The target is a xylose isomerase-like TIM barrel domain-containing protein from Streptococcus criceti, and the sequence used here may be just one domain of it. The site centres on an exposed strand, Ile132 to Asp137, with Arg103 on one side and a helical stretch from Phe111 to Arg126 on the other.

Target sequence: MLANVYDLGLRRFEVRREFINDKRTELSGLKKKADIYGISLFYSINEDLFVNSKVNPLLPVLFEEARSLAAPFIKLNTGNSQGVTEQELKKLSAFPLDEIDIRVENNQMPFHASLANCQQTMNMIRNVALPISFVFDTGNWA

Starting minibinder, 81 residues: GKTFKKKEIKLEVKGITFTADVLVQDDVEDEDDKEYIFNSPLRSDNGEDLNVIVAGPIIGKKAFDKSLEKLKIFIEEVVLN

Modelled complex:
């Protein structure tokens, strides 16, 4: 799989967390293979950043896994940001965001509902000056 | 492998210019096969990073043009509103 990415001239590969069975061994193994081929890995996680009006409690585990990949960012689903307080949002500052960026994407939502959720979430993030980026995917908004 | 040429794109929305850097594959002549990769966040007219990243790669000029139209709607509804 990684050799095919290099053979196509790609220098970046998405590691999808839902397809990793043994995270301890497989992530470090993928990192070693990626180093051989000069490929950068990023970590795509089918989990929401915000769950039940809180920062997802899995996030510390996700950062440790991303570190095993040497991933420059993790990509999550935004989730429902409604009800998330500024105090709760500031908990994200405890993570090494200068080393590993958080990127969020609205997926599997109708286009207009996704726009409203993005507007709300972006306003919250800007109010606390967190360096979190939105991924705009034209395919998800069909 | 693939080779790319970096271009700055400009988007006009309600009289305001937004910019981003895009890598355009230049070792493929067929426009339907060219890859487009956004290589920077979206920027405001004063160069400020808006922390919005467009997912890629986008395959083909028609798909890229359609993606730009959707991005303009996103800018108008989310960034400007």
């Amino acid at each position: 799989m990684l050799a095919n990415v290099y053979d196509l001239g790609l220098r970046r590969f998405e590691v999808r967390r839902e397809f990793i069975n043994d995270k301890r061994t497989e992530l470090s193994g993928l990192k070693k293979k990626a180093d051989i081929y000069g490929i950068s890995l990023f970590y795509s996680i089918n989990e929401d950043l915000f769950v039940n009006s809180k920062v997802n409690p899995l996030l510390p585990v996700l950062f440790e896994e991303a570190r095993s990949l040497a991933a420059p960012f993790i990509k999550l689903n935004t989730g429902n940001s409604q009800g998330v307080t500024e105090q709760e949002l500031k908990k994200l500052s405890a993570f090494p965001l200068d080393e590993i960026d958080i990127r969020v994407e609205n997926n599997q939502m109708p286009f207009h509902a996704s726009l409203a959720n993005c507007q709300q979430t972006m306003n919250m993030i800007r109010n606390v000056a967190l360096p979190i980026s939105f991924v705009f995917d034209t395919g998800n908004w069909a | 492998g693939k080779t790319f040429k970096k271009k700055e794109i400009k988007l006009e929305v309600k009289g305001i210019t937004f910019t981003a850097d895009v890598l355009v594959q230049d070792d493929v002549e067929d426009e339907d096969d060219k890859e487009y990769i956004f290589n920077s966040p979206l920027r405001s007219d004063n160069g400020e990073d808006l922390n919005v990243i467009v997912a890629g790669p986008i395959i083909g000029k028609k798909a890229f043009d359609k993606s730009l139209e959707k991005l303009k709607i996103f800018i108008e509804e989310v960034v400007l509103n």

The binder pairs residues 51 to 55 with that strand, backbone to backbone, and lays its helix against the target's Cys118, Met122, Phe136 and Trp141. All structures and binding outcomes here are computed predictions, not laboratory measurements. Each step mutates the running best and is compared with it.

The first step changes the binder's Glu35 to Ala and Phe74 to Tyr. Glu35 has no lasting target contact, while Phe74 rests against the target's Cys118, Phe136 and Trp141. The pair is predicted to be severely damaging, and the binder can no longer be placed reliably. A hydroxyl may be unwelcome in such a greasy pocket, though Ala35 could also contribute.

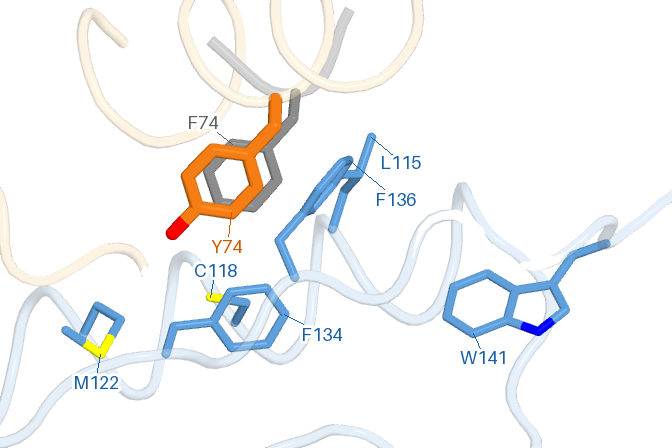
Phe74 to Tyr near the target's Cys118, Phe136 and Trp141, with the old side chain gray, the new one orange and target residues blue. These views use one predicted model apiece and draw its polar contacts as dashes; the text follows the consensus of the predictions, so the two can differ.

Next come Glu35 to Ile, Ile53 to Pro and Ile73 to Val. Glu35 makes no steady contact and Ile73 grazes the target's Phe111, but Ile53 lies against its Arg103 and Ser133 and forms backbone hydrogen bonds with its Phe134 and Phe136. These mutations are predicted to be highly damaging, leaving the binding position uncertain. Proline is the natural suspect, since it lacks the backbone NH used in strand pairing.

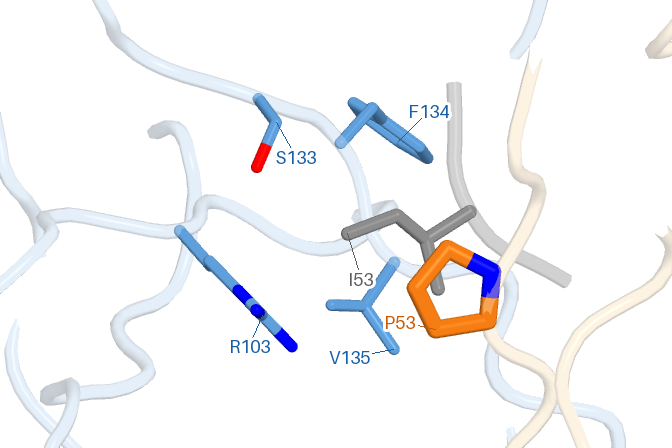
Ile53 to Pro beside the target's Arg103, Ser133, Phe134 and Val135.

The third step changes Ile53 to Glu alone, at the same spot beside the target's Arg103 and Ser133. This is predicted to be advantageous, and Glu53 joins the running best. It keeps the strand pairing, meets the target's Val135 and forms a salt bridge with Arg103. The binder also shifts, so that its Ala55 hydrogen-bonds to the target's Thr138 and its Phe38 rests there too, while a few other contacts fall away. A long polar side chain probably suits the arginine next door, although the shift may matter as well.

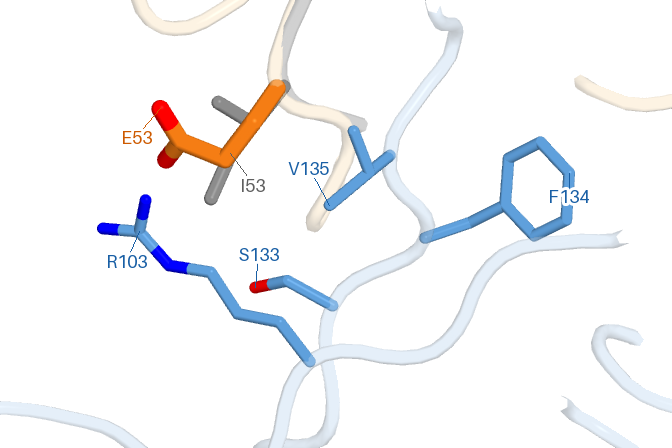
Ile53 to Glu with the target's Arg103, Ser133 and Val135.

Leu50 to Gln, Glu53 to Ile and Ile58 to Leu follow. Leu50 brushes the target's Met122, Glu53 pairs with its Arg103, and Ile58 leans on its Thr138. The combination is predicted to be tolerated, with little net change, so the running best stands. The salt bridge and the contact at 58 disappear, but the binder's Pro57 reaches the target's Gly139 and its Ser67 bonds to the Thr138 backbone, which may compensate.

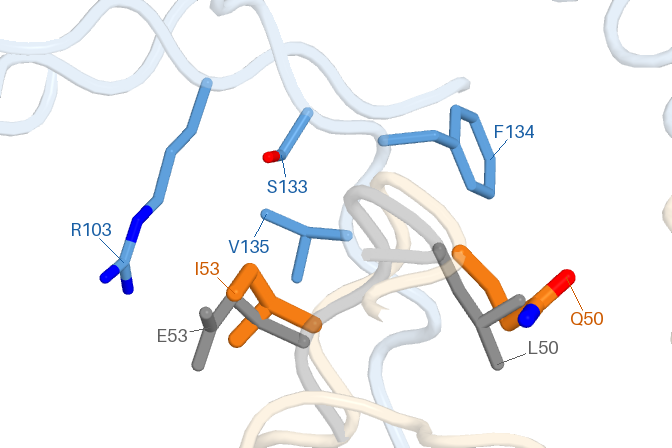
Glu53 to Ile and Leu50 to Gln, with the target's Arg103, Ser133 and Val135.

At the binder's C-terminus, Asn81 to Val replaces a residue that only skims the target's Gln119 and Asn123. The swap is predicted to be tolerated, but brings no gain and is not kept. Valine stays just as peripheral, near the target's Gln119 and Arg126.

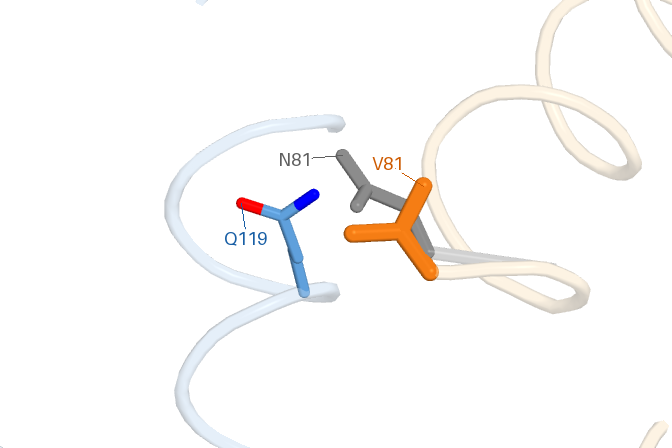
Asn81 to Val near the target's Gln119.

Val52 to Thr alters a strand residue in light contact with the target's Phe134. Despite the similar shape, it is predicted to be damaging. Threonine keeps that light contact, but the binder's Glu53 loses its salt bridge and its Phe74 leaves the target's Cys118. A polar group here may unsettle how strand and helix sit together.

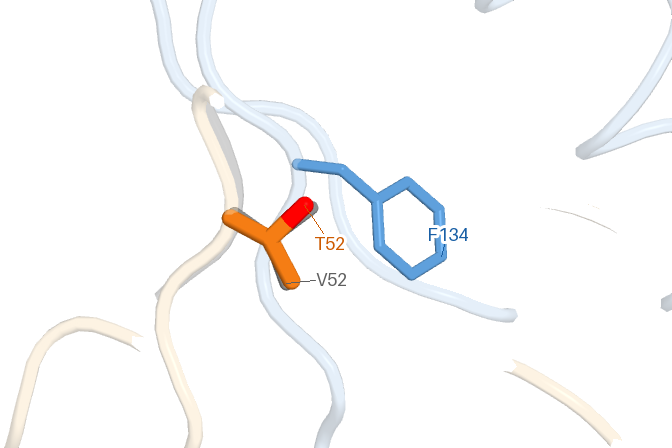
Val52 to Thr next to the target's Phe134.

The seventh step combines Glu35 to Asp with Asn39 to Leu. Glu35 still has no regular partner, and Asn39 grazes the target's Leu10. Together they are predicted to be damaging. Asp35 finds no partner either, and Leu39 merely brushes the target's Arg12, so the contacts do not explain the result.

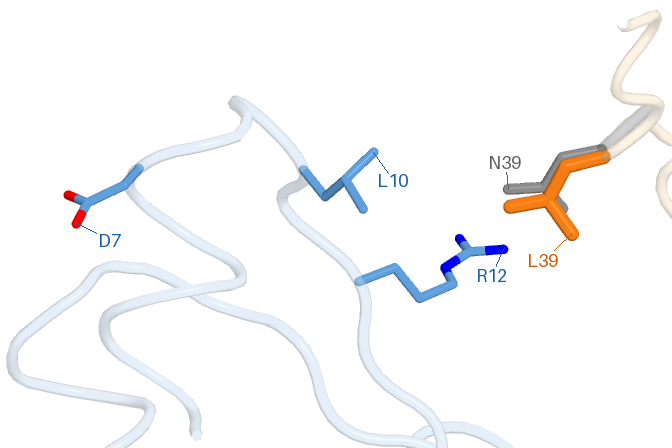
Asn39 to Leu near the target's Asp7, Leu10 and Arg12.

Glu53 to Asp shortens the side chain that lies along the target's Arg103 and Val135. This single mutation is predicted to be damaging. The salt bridge and strand pairing survive, but the packing against both residues goes, as does the contact between the binder's Phe74 and the target's Cys118. Charge alone is apparently not enough at 53, and reach seems to count.

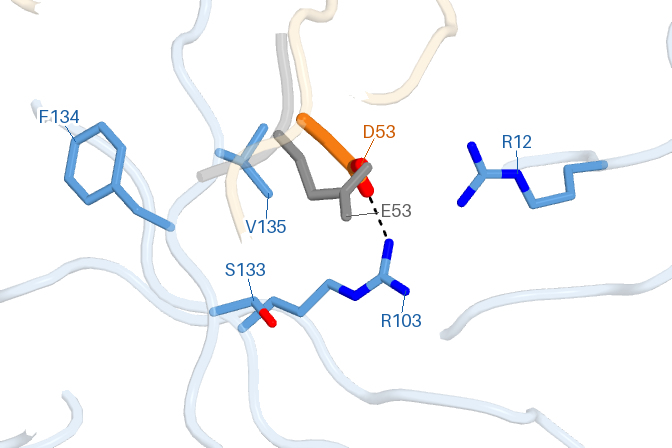
Glu53 to Asp with the target's Arg12, Arg103 and Val135.

Asn51 to Leu arrives with Val78 to Trp. Asn51 touches the target's Ser133 and pairs with the Phe134 backbone, while Val78 nestles among its Leu115, Cys118, Gln119 and Met122. The prediction is that the pair is severely damaging, with no dependable binding arrangement. Tryptophan may be too large for the space valine fills, though Leu51 cannot be cleared.

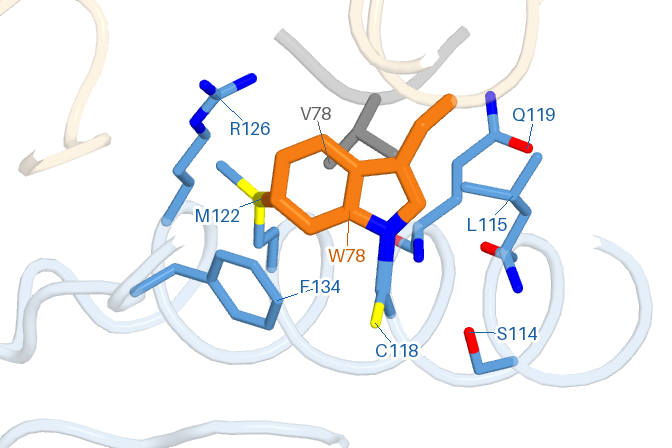
Val78 to Trp among the target's Leu115, Cys118, Gln119 and Met122.

The tenth step makes Val52 to Met, Glu53 to Asp and Ala55 to Leu. Val52 grazes the target's Phe134, Glu53 meets its Arg103 and Val135, and Ala55 bonds through its backbone to Phe136 and Thr138. The set is predicted to be damaging. New contacts do appear: Met52 presses on the target's Phe134, Asp53 bridges its Arg12 and Arg103, and Leu55 reaches its Phe42 and Val135. However, the binder's Asn51 loses its strand pairing. Since Asp53 is unfavorable alone, the other two mutations are hard to judge.

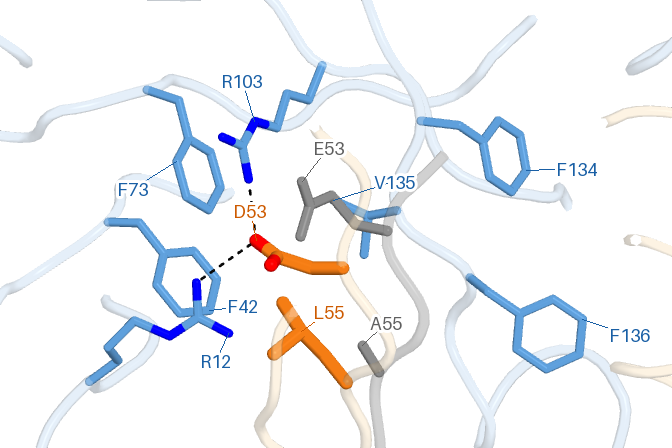
Glu53 to Asp and Ala55 to Leu near the target's Arg12, Phe42, Arg103 and Val135.

Ile58 to His and Leu71 to Phe replace the residues resting on the target's Thr138 and Phe136, respectively. This pair is predicted to be strongly damaging, and no trustworthy complex emerges. Both introduce rings, so crowding is plausible, but their effects cannot be separated.

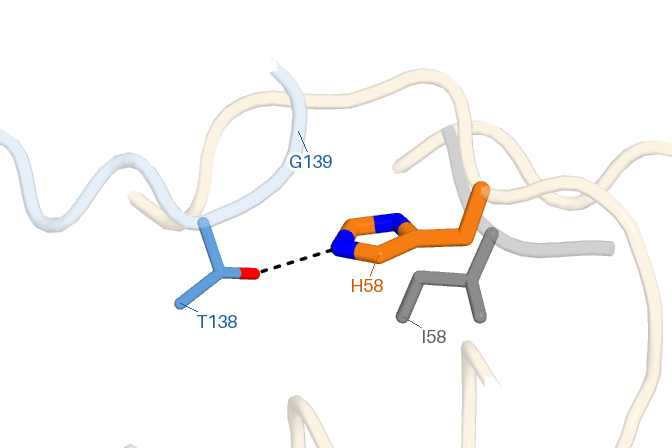
Ile58 to His beside the target's Thr138 and Gly139.

Asn51 to His revisits the residue beside the target's Ser133. It is predicted to be tolerated, and the running best is unchanged. Histidine gives up the Ser133 contact but keeps the backbone bond to Phe134, suggesting that asparagine's side chain contributes little.

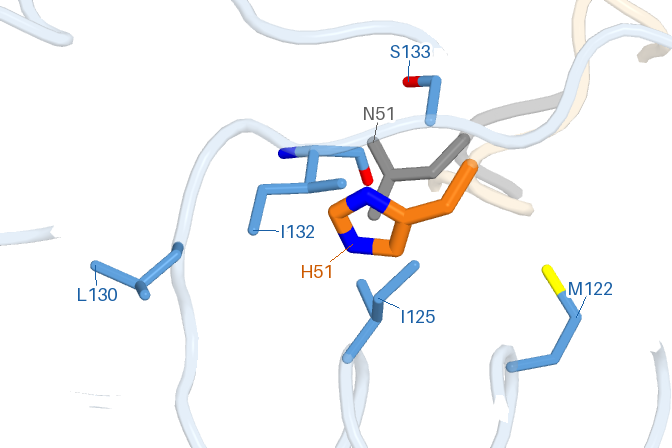
Asn51 to His near the target's Ile125, Ile132 and Ser133.

The next step brings Asn51 to Arg, Ala63 to Lys and Lys70 to Arg. Asn51 sits by the target's Ser133, Ala63 skims its Ala142, and Lys70 lies on its Phe111 and Trp141, bonding to the Trp141 backbone. The trio is predicted to be advantageous, and all three are carried forward. Arg51 packs against the target's Ile125 and hydrogen-bonds to the backbone of Ile125, Val128, Leu130 and Ile132. Lys63 settles on Ala142, and Arg70 keeps lysine's contacts. Arginine is well suited to donating hydrogen bonds to a loop's carbonyls, so Arg51 is a likely contributor, though it is not tested alone.

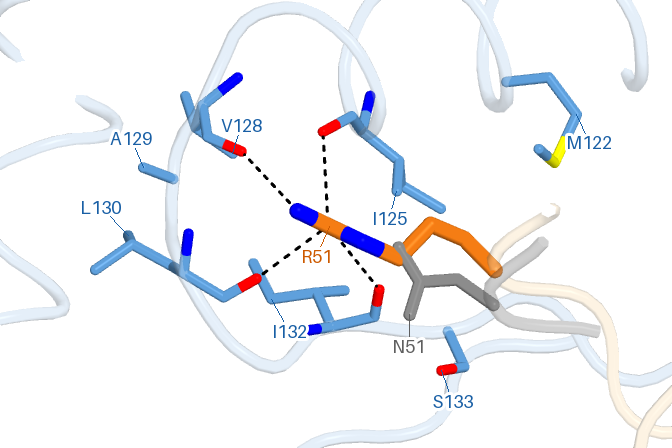
Arg51 replacing Asn51 beside the target's Ile125, Val128, Leu130 and Ile132.

Arg51 to Met, Glu53 to Met and Glu77 to Met come next. Arg51 holds the target's loop, Glu53 pairs with its Arg103, and Glu77 rests on its Leu115. The three are predicted to be damaging. Met51 lies against the target's Pro131 and Ile132, Met53 against its Arg103 and Val135, and Met77 makes only glancing contact. The loop hydrogen bonds and salt bridge are gone, and nonpolar packing apparently does not make up for the combined losses.

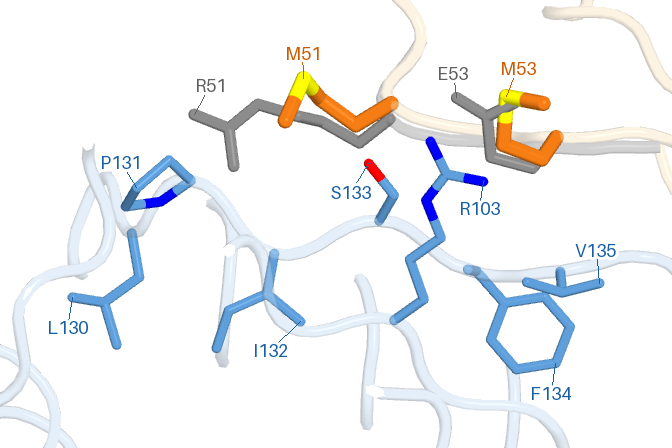
Arg51 to Met and Glu53 to Met with the target's Arg103, Pro131, Ile132 and Val135.

The fifteenth step tries Arg51 to Val, Pro57 to Ala and Lys66 to Tyr. The old residues touch the target's Ile125 to Ile132 stretch, Gly139 and Ala142, respectively. This combination is predicted to be heavily damaging. Val51 retains only the backbone bond to the target's Phe134, while Ala57 and Tyr66 make faint contacts. Losing the grip on the loop probably hurts, but all three positions give something up.

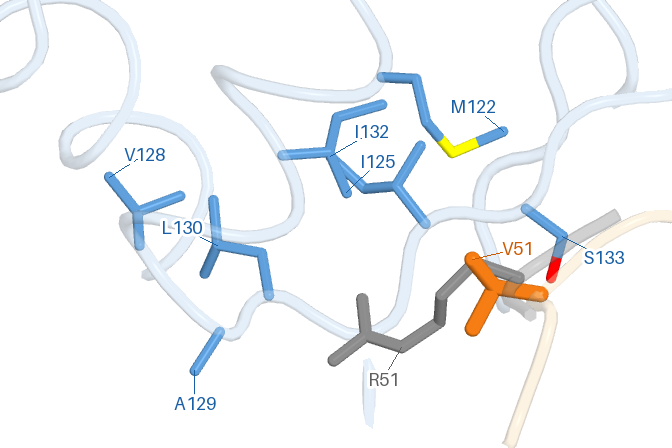
Arg51 to Val near the target's Ile125, Val128, Leu130 and Ile132.

Ile37 to Asn and Leu71 to Asp change a residue that brushes the target's Leu10 and another that sits against its Phe136. They are predicted to be severely damaging, and the binder has no clear position on the target. Burying a charge against phenylalanine would be costly, and losing two hydrophobic side chains could also weaken the binder's own fold.

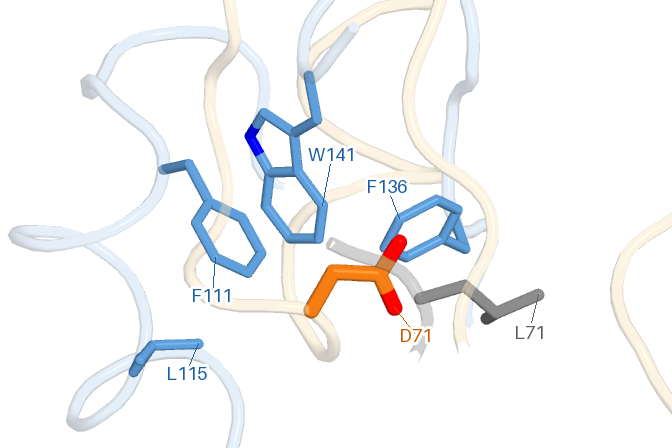
Leu71 to Asp, laid onto the earlier design's pose, near the target's Phe111, Phe136 and Trp141.

Then come Glu53 to Met, Ala55 to Thr and Gly56 to Lys. Glu53 pairs with the target's Arg103, Ala55 bonds to its Phe136 and Thr138, and Gly56 passes close to its Asp137, Thr138 and Gly139. The predicted effect is highly damaging, again without a reliable placement. The end of the strand may need glycine's small size and flexibility, though any of the three could be responsible.

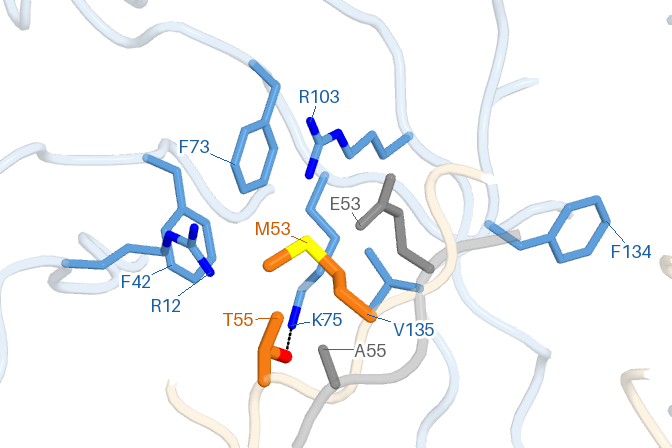
Glu53 to Met and Ala55 to Thr near the target's Phe42, Arg103 and Val135.

Lys2 to Phe is paired with Glu53 to Gln. Lys2 just reaches the target's Leu8, and Glu53 forms the salt bridge with its Arg103. The pair is predicted to be advantageous, and both enter the running best. Phe2 packs against the target's Leu8, and the binder's Asn39 now rests on its Arg12. Gln53 keeps the strand pairing and lies along Arg103 and Val135 without a salt bridge. Glutamine has glutamate's length and is still polar, which may be enough, but the gain could come from Phe2.

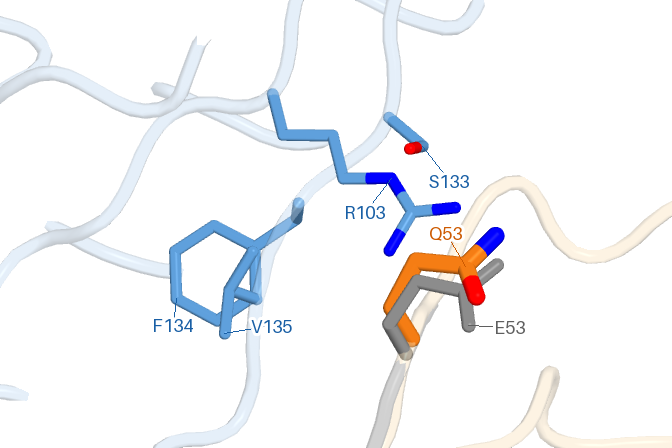
Glu53 to Gln with the target's Arg103, Phe134 and Val135.

The nineteenth step makes Phe4 to Gln, Arg70 to Glu and Phe74 to Met. Phe4 covers the target's Leu10, Arg70 engages its Phe111 and Trp141, and Phe74 sits among its Phe111, Cys118, Phe134 and Phe136. These mutations are predicted to be damaging. Gln4 loses touch with the target, Glu70 keeps only Phe111, and Met74 gains Leu115 but leaves Phe111 and Cys118. Thinner coverage of both hydrophobic patches is a likely cause.

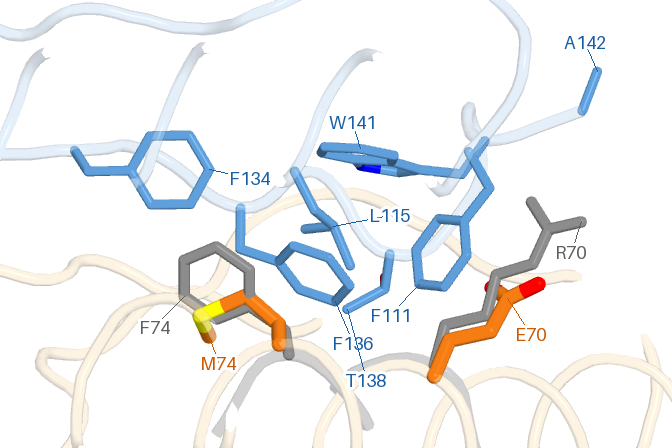
Phe74 to Met and Arg70 to Glu with the target's Phe111, Phe134, Phe136 and Trp141.

The best design overall is therefore the one from the eighteenth step, carrying Phe2, Arg51, Gln53, Lys63 and Arg70. It is predicted to bind far better than the start, and its interface is modelled with confidence.

Final sequence: GFTFKKKEIKLEVKGITFTADVLVQDDVEDEDDKEYIFNSPLRSDNGEDLRVQVAGPIIGKKKFDKSLERLKIFIEEVVLN

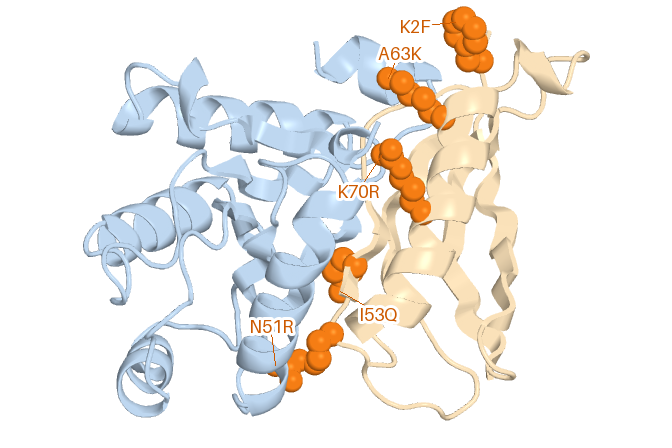
The final complex, with the target pale blue, the binder pale orange and side chains that differ from the start as orange spheres.

Above all, the predictions favor a binder whose residues 51, 53 and 55 pair backbone to backbone with the target's Phe134, Phe136 and Thr138. Along that strand, they favor arginine at 51 to reach the target's loop around Leu130, valine over threonine at 52, and glutamine or glutamate at 53 beside the target's Arg103. Length appears to matter more than charge at 53. The best design also keeps Ala55, Gly56 and Pro57.

On the binder's helix, the favored pattern is Leu71, Phe74 and Val78 against the hydrophobic surface around the target's Cys118, Met122 and Phe136, with a long, positively charged residue at 70 against Phe111 and Trp141. The binder's Phe2, Phe4 and Ile37 cover a second patch at the target's Leu8 and Leu10, while position 81 seems to matter little.

The clearest things to avoid, each tested alone, are threonine at 52 and aspartate at 53. With less certainty, because they come in combinations, the predictions also disfavor proline in the pairing strand, nonpolar residues at 51, and polar or bulkier replacements at 71, 74 and 78.